Scientist: The target is a STAS domain-containing protein from Paracoccaceae, with this sequence: MVSGISLPENLDLGGASAFAEQLLGLRGENLGLDASAVQRLSGVGLEVLVAAALQWRADGKALEIIGWSEAALQALETLGASPSELFDEV
The starting binder is a nanobody, numbered sequentially along the chain: EVQLQASGGGLVQAGGSLRLSCAASRSLSDFFLMGWYRQAPGKQRELVASIFRGGGPLYPDSVKGRFAISRDNAENTVYLQMNSLKPEDTAVYYCNTVRRGLREFWGQGTQVTVSS

The predicted pose of the binder on its target:
């Protein structure tokens, strides 16, 4: 079973904490995250996404992030990462 | 395979400082995320500091302004400088790195004890 939600526009200091709490409530199922609306992604926001991906893997469930906005891609590049490096299995 | 060797813990008086070291068996450029966690008796492990390969460091409010994470790429070592230590900082401290594909690696813990 696959559920999906949109990432918030602001995955920065305040938005990241609220989103982390939302994710805890969705554990137990495969989950898709739509990154197309993201306007700001900070290091705190990326930490939340990395932690979530690790948690879903530990739960034996899939977490997929798709549709990365241009702003999000730029933020990832600035932080030294790319979607495929971080979230695709090799 | 990645090996992480954490060291530098010990007993220190409140208000004092310690510097933890985490030596990696591979170049730090192989890790997109490096961090320090701690676990006090009866508590869950919590993040204390992290740093992305391309980004500045991140800290929870409980240590912000007192702790500083840094790295030395030439020595393949990540550091945690801990200042103004409080008894509440007493814990086992662990370093962690994350490689491509979200592959995590953890060091052995090093005990930090802060006496009043």
């Amino acid at each position: 079973m696959v559920s999906g939600i949109s990432l918030p526009e602001n995955l920065d200091l305040g938005g990241a904490s609220a989103f982390a709490e939302q994710l805890l409530g969705l554990r137990g199922e495969n989950l898709g995250l739509d990154a197309s609306a993201v306007q700001r992604l900070s290091g705190v926001g990326l930490e939340v996404l990395v932690a979530a991906a690790l948690q879903w893997r530990a739960d034996g469930k899939a977490l997929e992030i798709i549709g990365w906005s241009e702003a999000a891609l730029q933020a990832l590049e600035t932080l030294g990462a790319s979607p495929s490096e971080l979230f695709d299995e090799v | 395979e990645v090996q992480l060797q954490a060291s530098g813990g010990g007993l220190v008086q409140a208000g004092g400082s310690l510097r933890l070291s985490c030596a990696a068996s591979r170049s730090l450029s192989d890790f997109f995320l490096m961090g320090w966690y701690r676990q006090a008796p009866g508590k869950q492990r919590e993040l204390v500091a992290s740093i992305f390969r391309g980004g500045g460091p991140l800290y929870p409010d409980s240590v912000k302004g007192r702790f500083a994470i840094s790295r030395d790429n030439a020595e393949n070592t990540v550091y945690l400088q801990m200042n103004s230590l409080k008894p509440e900082d007493t814990a086992v401290y662990y370093c962690n790195t994350v490689r491509r594909g979200l592959r995590e690696f953890w060091g052995q813990g090093t005990q930090v004890t802060v006496s009043s």
The structures are computer models, and every gain or loss in binding is likewise a prediction, not a measurement. The first step is G101L, in CDR3. How does it fare?

Colleague: The modelled interface deteriorates, so the starting design remains the running best. There, Gly101 works through its backbone, which hydrogen-bonds to the target's Arg57 and pairs with the backbone of the target's Glu85. With leucine, the model no longer places this residue confidently, so no new contacts can be read. A bulky, greasy side chain probably sits poorly at this spot.

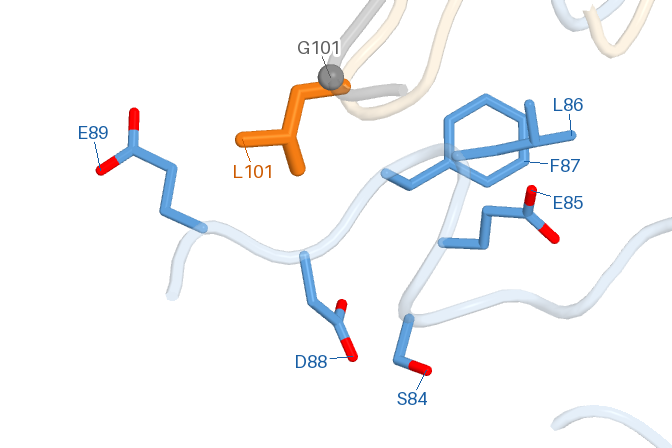
Close-up of G101L with the target's Ser84, Glu85, Leu86, Phe87, Asp88 and Glu89; the old residue is gray, the new one orange and the target blue. Here and below, any dashes link polar atoms that lie close in one sampled model; some don't hold up in repeat predictions, and the text doesn't count them.

Scientist: Next, still on the starting design, comes E104W, near the end of CDR3.

Colleague: It is predicted to be very harmful, and the running best is unchanged. Glu104 rests against the target's Leu54 in the starting model. Tryptophan could in principle offer that leucine more nonpolar surface, but the prediction gives it no dependable position. The swap trades a charged side chain for a much larger aromatic one, and that size may be the difficulty.

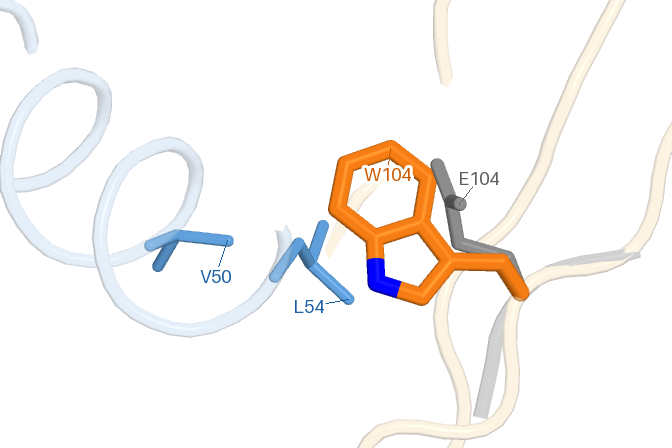
Close-up of E104W, laid onto the earlier design's pose, with the target's Val50 and Leu54.

Scientist: This step has three neighbouring CDR3 substitutions at once: R100H, G101Y and L102D.

Colleague: By the score the trio is far inferior to the running best, which stays put. Arg100 lies against the target's Glu85, and Gly101 makes the backbone bonds to Arg57 and Glu85. Leu102 fills a nonpolar patch formed by the target's Val50, Ala53, Leu86 and Phe87, while its backbone bonds to Arg57. None of the replacements is placed reliably. A charged aspartate is likely a poor match for that greasy patch, though the step can't divide the blame among the three.

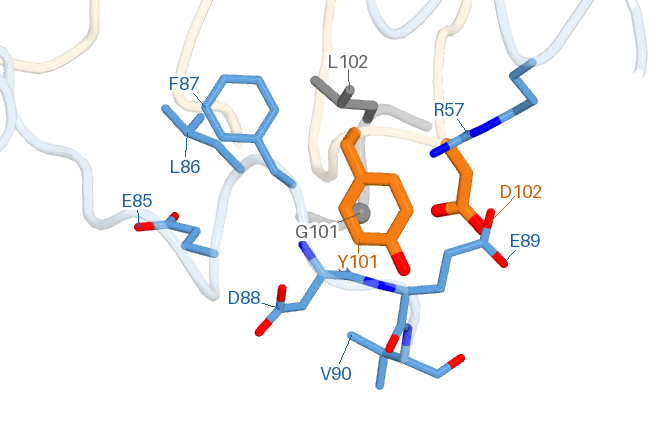
Close-up of G101Y and L102D, laid onto the earlier design's pose, with the target's Arg57, Glu85, Leu86, Phe87, Asp88, Glu89 and Val90.

Scientist: Now L33F in CDR1, together with S50Y and L58G in CDR2.

Colleague: The modelled interaction gets much weaker, and the starting design is kept. Leu33 only grazes the target's Glu47 and Val50, and Ser50 just reaches Glu47. Leu58 does more, lying against the target's Gly43 and Val44. The model is unsure where any of the new residues would go. Glycine has no side chain to cover Gly43 and Val44, which may contribute, but the two added aromatics could matter as much.

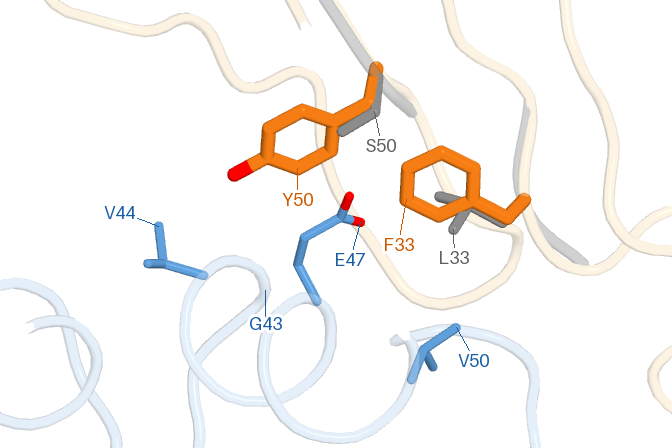
Close-up of S50Y and L33F, laid onto the earlier design's pose, with the target's Gly43, Val44, Glu47 and Val50.

Scientist: Back to CDR3 for R100M, L102F and R103S.

Colleague: This combination is predicted to be strongly harmful, so nothing is carried forward. Before the change, Arg100 sits against the target's Glu85, Leu102 occupies the nonpolar patch and Arg103 has only a marginal touch on Arg57. Afterwards, none of those positions is modelled with confidence. R100M removes a positive charge beside an acidic residue, a plausible cost, but the effect belongs to all three substitutions together.

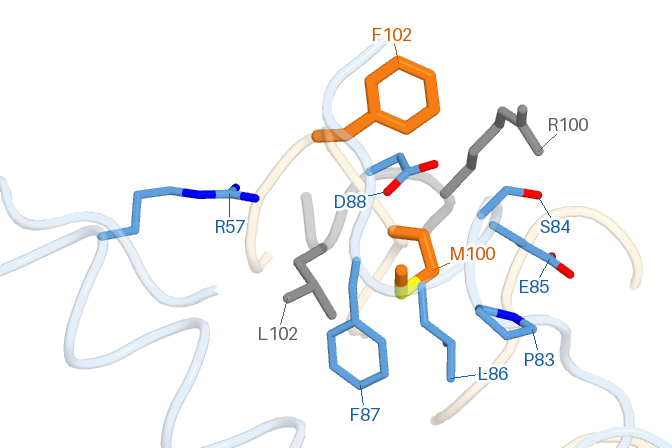
Close-up of L102F and R100M, laid onto the earlier design's pose, with the target's Arg57, Pro83, Ser84, Glu85, Leu86, Phe87 and Asp88.

Scientist: The next step joins F32Y in CDR1 to F52L and L58Y in CDR2.

Colleague: The modelled interface deteriorates badly, and the starting design is still the running best. Phe32 packs against the target's Val50 and Leu86. Phe52 covers Gly43, Leu46, Glu47 and Leu79, and Leu58 lies on Gly43 and Val44. All three replacements lack a trustworthy placement. Leucine at 52 gives up aromatic surface, which may hurt, yet the other two changes are just as open to suspicion.

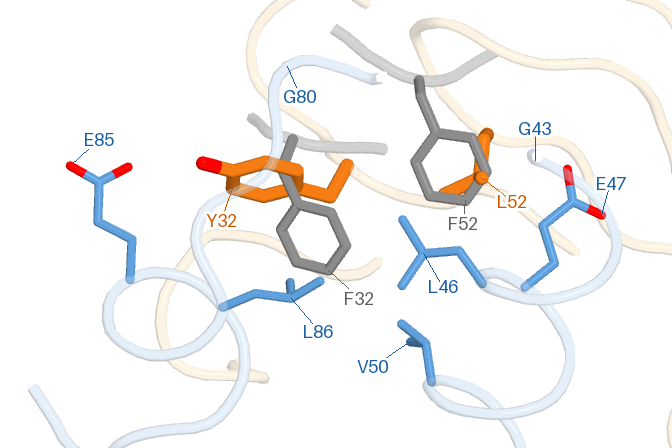
Close-up of F32Y and F52L with the target's Gly43, Leu46, Glu47, Val50, Gly80, Glu85 and Leu86.

Scientist: What about F52Y and G54N in CDR2, with R100K in CDR3?

Colleague: Far inferior by the score, so the running best stands. Phe52 has the broad nonpolar contact just described, Gly54 pairs backbone to backbone with the target's Leu79, and Arg100 lies against Glu85. No confident position emerges for the tyrosine, asparagine or lysine. Lysine keeps the positive charge at 100, so charge loss there can't be the explanation. The contacts don't say which change does the damage.

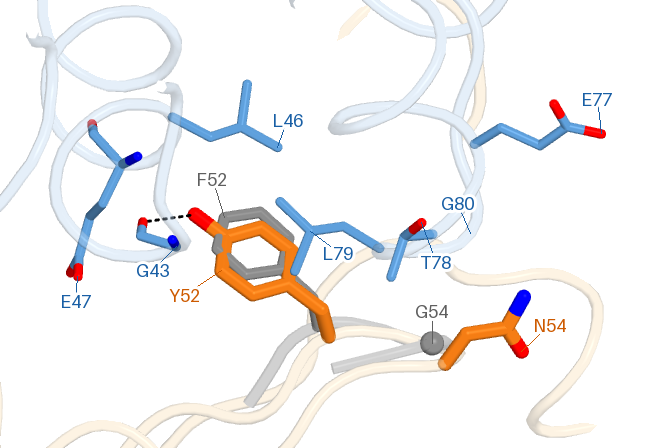
Close-up of F52Y and G54N with the target's Gly43, Leu46, Glu47, Glu77, Thr78, Leu79 and Gly80.

Scientist: F52V now stands alone, again on the starting design.

Colleague: On its own it makes the modelled interaction much weaker, and it is dropped. Phe52 spreads over the target's Gly43, Leu46, Glu47 and Leu79, whereas the model can't settle on a location for Val52. Since this is a single substitution, the loss can be assigned to position 52. Valine is nonpolar too, but much smaller and not aromatic, so it probably can't cover the same surface.

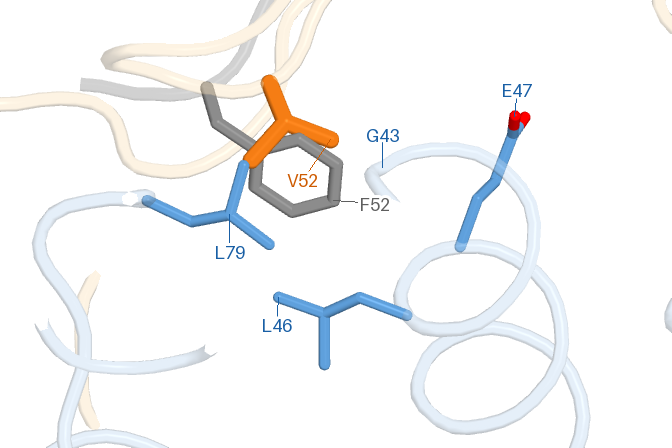
Close-up of F52V with the target's Gly43, Leu46, Glu47 and Leu79.

Scientist: Then G55V in CDR2, with G101Y and E104D in CDR3.

Colleague: Predicted to be very harmful; the starting design holds its place. Gly55 merely skims the target's Thr78 and Leu79. Gly101 supplies backbone bonds to Arg57 and Glu85, and Glu104 leans on Leu54. The model loses certainty at each of the changed positions. E104D preserves the negative charge, while the other two add bulk where glycine had none. That bulk may be to blame, but the step doesn't separate the effects.

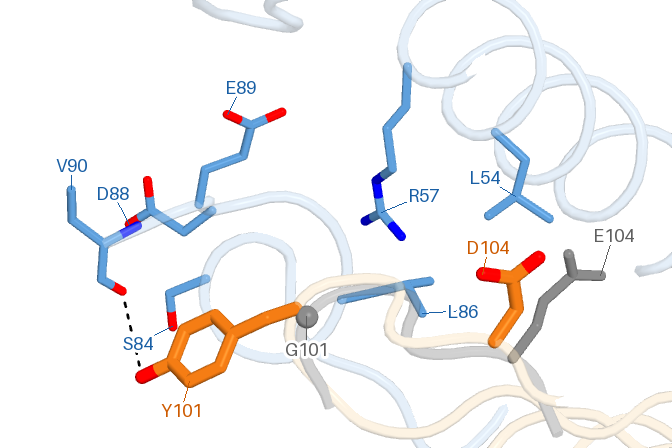
Close-up of G101Y and E104D with the target's Leu54, Arg57, Ser84, Leu86, Asp88, Glu89 and Val90.

Scientist: In CDR1, the next step is F32R.

Colleague: The modelled interface deteriorates, and the substitution isn't kept. Phe32 had been packed against two nonpolar target residues, Val50 and Leu86. Arginine can't be located with confidence in their place. Putting a charged side chain against such a greasy surface is probably unfavourable.

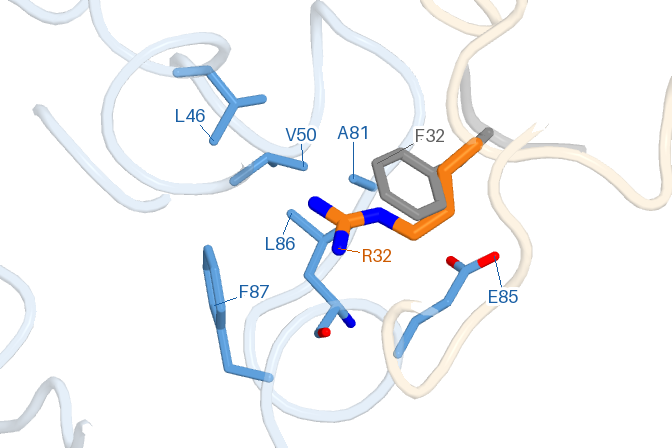
Close-up of F32R, laid onto the earlier design's pose, with the target's Leu46, Val50, Ala81, Glu85, Leu86 and Phe87.

Scientist: And G54T, in CDR2?

Colleague: It comes out inferior by the score, leaving the starting design as the running best. Gly54 contributes a backbone-to-backbone hydrogen bond with the target's Leu79. In the variant, Thr54 has no well-defined placement, so that bond can't be counted on. Glycine's lack of a side chain may be what lets it fit so near the target.

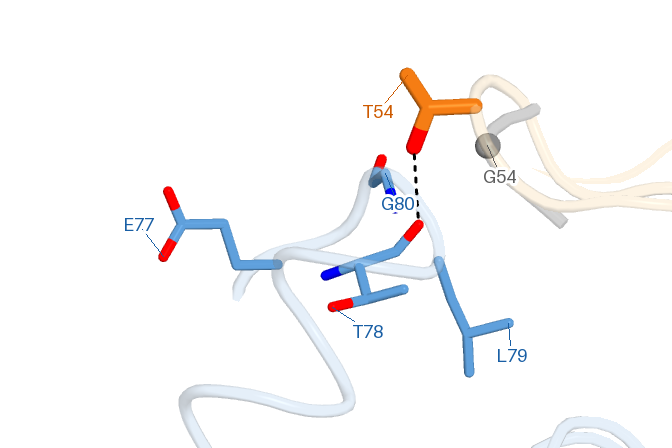
Close-up of G54T with the target's Glu77, Thr78, Leu79 and Gly80.

Scientist: L58V is next, also in CDR2.

Colleague: The modelled interface improves, and L58V joins the running best. Leu58 already lies against the target's Gly43 and Val44. Val58 keeps both contacts and also packs against Glu47. A compact nonpolar side chain seems to suit this spot.

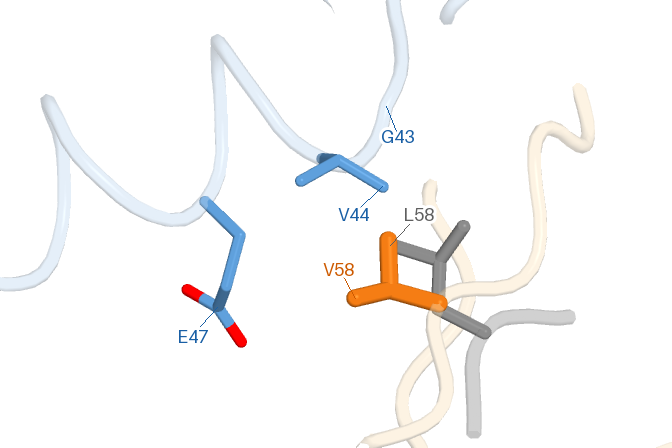
Close-up of L58V with the target's Gly43, Val44 and Glu47.

Scientist: On that new running best, L102I in CDR3.

Colleague: It is predicted to be harmful, so Leu102 stays. The contacts point the other way. In the current model Leu102 packs on the target's Ala53 and bonds to Arg57 through its backbone. Ile102 keeps these and adds packing on Val50, Leu54, Arg57, Leu86 and Phe87, plus a backbone pairing with Leu86. The binder's Phe32 also gains Ala81, and its Gly101 pairs with Leu86. The one listed loss is Val58's packing on Glu47, which hardly accounts for the result. The contacts leave it unexplained.

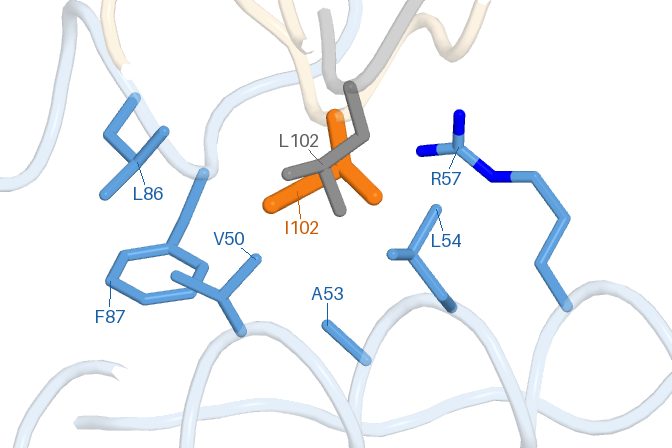
Close-up of L102I with the target's Val50, Ala53, Leu54, Arg57, Leu86 and Phe87.

Scientist: Next, R53G in CDR2.

Colleague: The modelled interaction gets far weaker, and the L58V design remains in front. Arg53 forms a salt bridge with the target's Glu85, while its side chain hydrogen-bonds to the backbone of Gly80 and packs there as well. Gly53 is not confidently positioned. With no side chain, glycine can't make the salt bridge or that hydrogen bond, and this likely explains much of the drop.

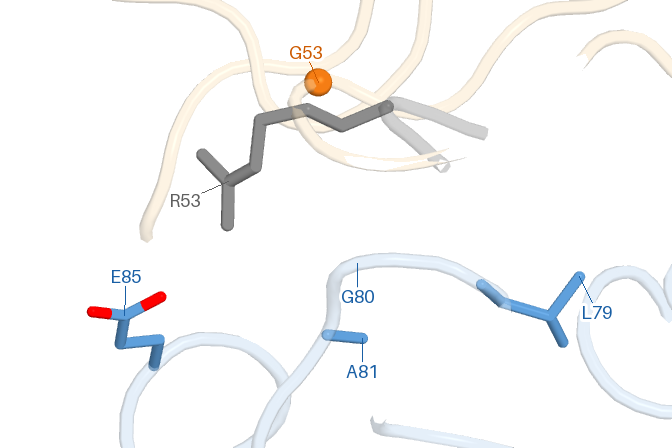
Close-up of R53G with the target's Leu79, Gly80, Ala81 and Glu85.

Scientist: Three CDR2 substitutions follow together: F52I, G56V and V58F.

Colleague: Much inferior by the score, and all three are set aside. Phe52 still has its wide contact with Gly43, Leu46, Glu47 and Leu79 in the running best. Gly56 lightly meets Gly43 and Leu79, and Val58 packs on Gly43, Val44 and Glu47. The variant gives no reliable arrangement for the new side chains. Isoleucine can't replace phenylalanine's aromatic ring, a possible factor, though the shared result can't be pinned on it.

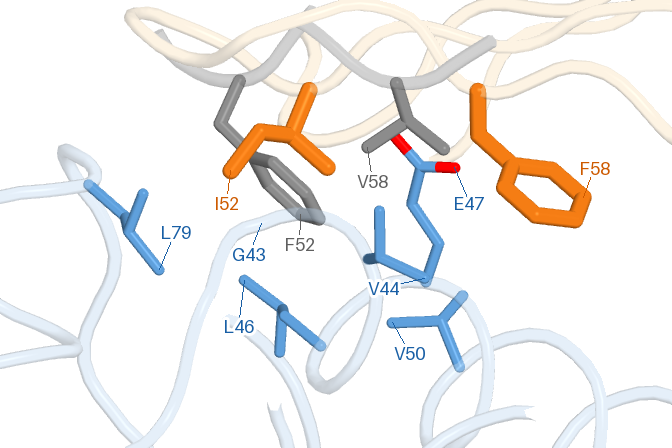
Close-up of F52I and V58F with the target's Gly43, Val44, Leu46, Glu47, Val50 and Leu79.

Scientist: Returning to CDR1, the substitution is F32V.

Colleague: Predicted to be helpful, it becomes part of the running best. Phe32 packs on the target's Leu86 in the current model; Val32 retains that and also touches Glu85. Elsewhere, the binder's Leu102 gains packing on Val50 and a backbone pairing with Leu86. The smaller nonpolar side chain may leave Leu102 better settled.

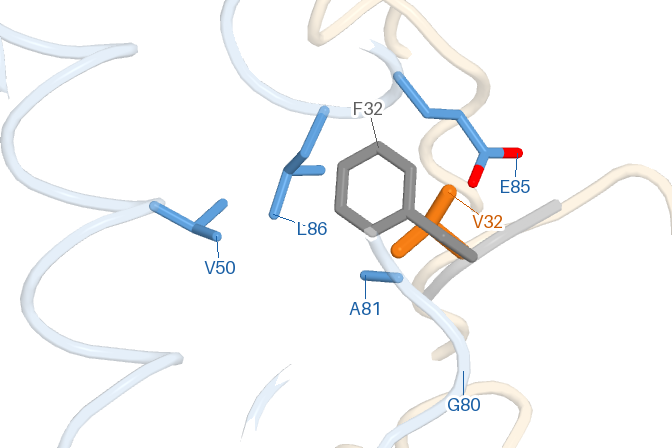
Close-up of F32V with the target's Val50, Gly80, Ala81, Glu85 and Leu86.

Scientist: Now P57T in CDR2 is combined with V98I and G101H in CDR3.

Colleague: The modelled interaction gets stronger, and the set is adopted whole. Position 57 has no steady target contact before or after. Ile98 makes faint contact with the target's Val50, Leu54 and Leu86, where Val98 had none that lasted. His101 keeps the backbone bonds to Arg57 and Glu85, though not the one to Leu86. Its side chain adds a hydrogen bond to the backbone of Asp88 and packs on Val90. The binder's Ser50 also gains a hydrogen bond to the target's Glu47, while the binder's Leu47 and Glu104 lose their packing on Glu47 and Leu54. Histidine's polar side chain probably helps, but the gain belongs to the trio.

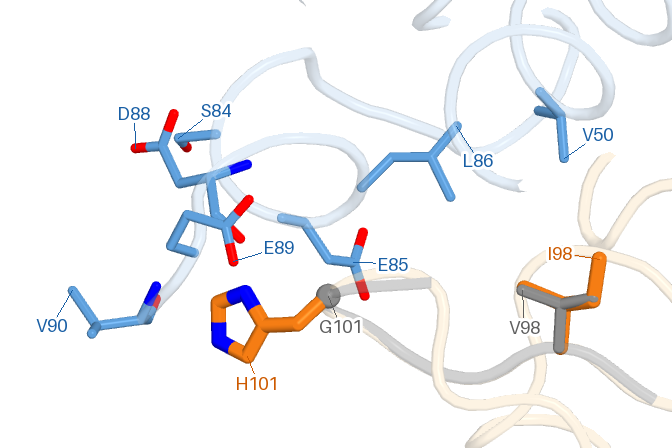
Close-up of G101H and V98I with the target's Val50, Ser84, Glu85, Leu86, Asp88, Glu89 and Val90.

Scientist: From there, the step is S50A and G56P in CDR2 with I98L in CDR3.

Colleague: The modelled interface deteriorates sharply, so the running best is retained. Ala50 loses the hydrogen bond to the target's Glu47, as its side chain has no polar group to make one. Pro56 packs on Leu79, and Leu98 still brushes Val50 and Leu54 but not Leu86. The binder's Leu47 and Glu104 regain their packing, while Phe52 loses Glu47 and Leu102 loses Val50. The missing hydrogen bond may matter, but the three effects aren't separated.

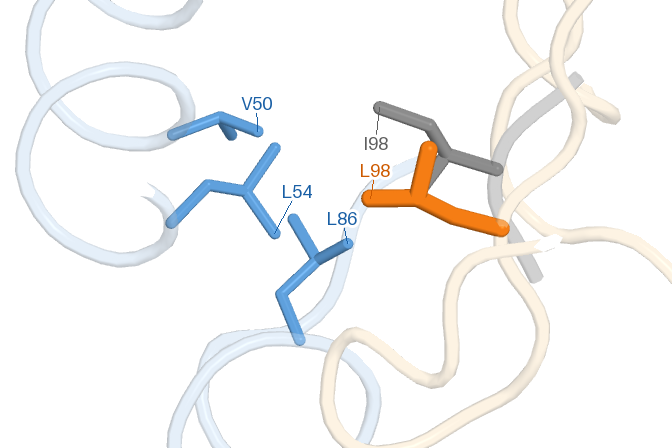
Close-up of I98L with the target's Val50, Leu54 and Leu86.

Scientist: Which design is the overall best, then?

Colleague: The one carrying F32V, P57T, L58V, V98I and G101H, predicted to be far superior to the starting design: EVQLQASGGGLVQAGGSLRLSCAASRSLSDFVLMGWYRQAPGKQRELVASIFRGGGTVYPDSVKGRFAISRDNAENTVYLQMNSLKPEDTAVYYCNTIRRHLREFWGQGTQVTVSS

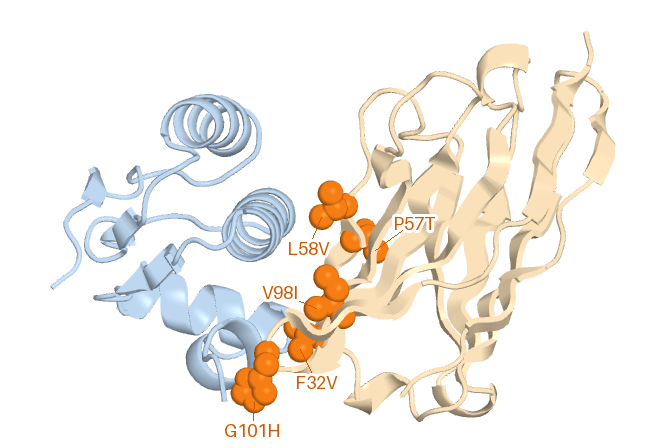
The whole final complex, with the target pale blue, the binder pale orange and the side chains that differ from the start shown as orange spheres.

Scientist: So what does this target want from a binder?

Colleague: The predictions favor a nonpolar core flanked by polar anchors. In CDR2, Phe52 should stay: valine alone is much worse, and leucine, tyrosine and isoleucine all appear in failed combinations. It covers the target's Gly43, Leu46, Glu47 and Leu79. Position 58 favors compact, nonpolar valine over leucine; glycine, tyrosine and phenylalanine occur only in losing sets, so the case against them is weaker.

Arg53 is the clearest polar anchor, reaching Glu85 and Gly80, and removing its side chain is very costly. Gly54 is best left alone, since threonine there is harmful and asparagine fails in company. Ser50 is worth keeping for its bond to Glu47, though its value is never isolated.

In CDR1, position 32 prefers valine to phenylalanine and disfavors arginine. In CDR3, Leu102 serves the patch around Val50, Ala53, Leu54 and Leu86. Even isoleucine is worse there, despite its richer contacts, so contacts alone are an imperfect guide. Position 101 disfavors leucine but accepts histidine, at least alongside P57T and V98I. Arg100 faces Glu85, and each set replacing it fares badly, even the one with lysine, but it is never tested alone. At 104, avoid tryptophan; glutamate is the safer choice, even though its packing on Leu54 is absent from the best model.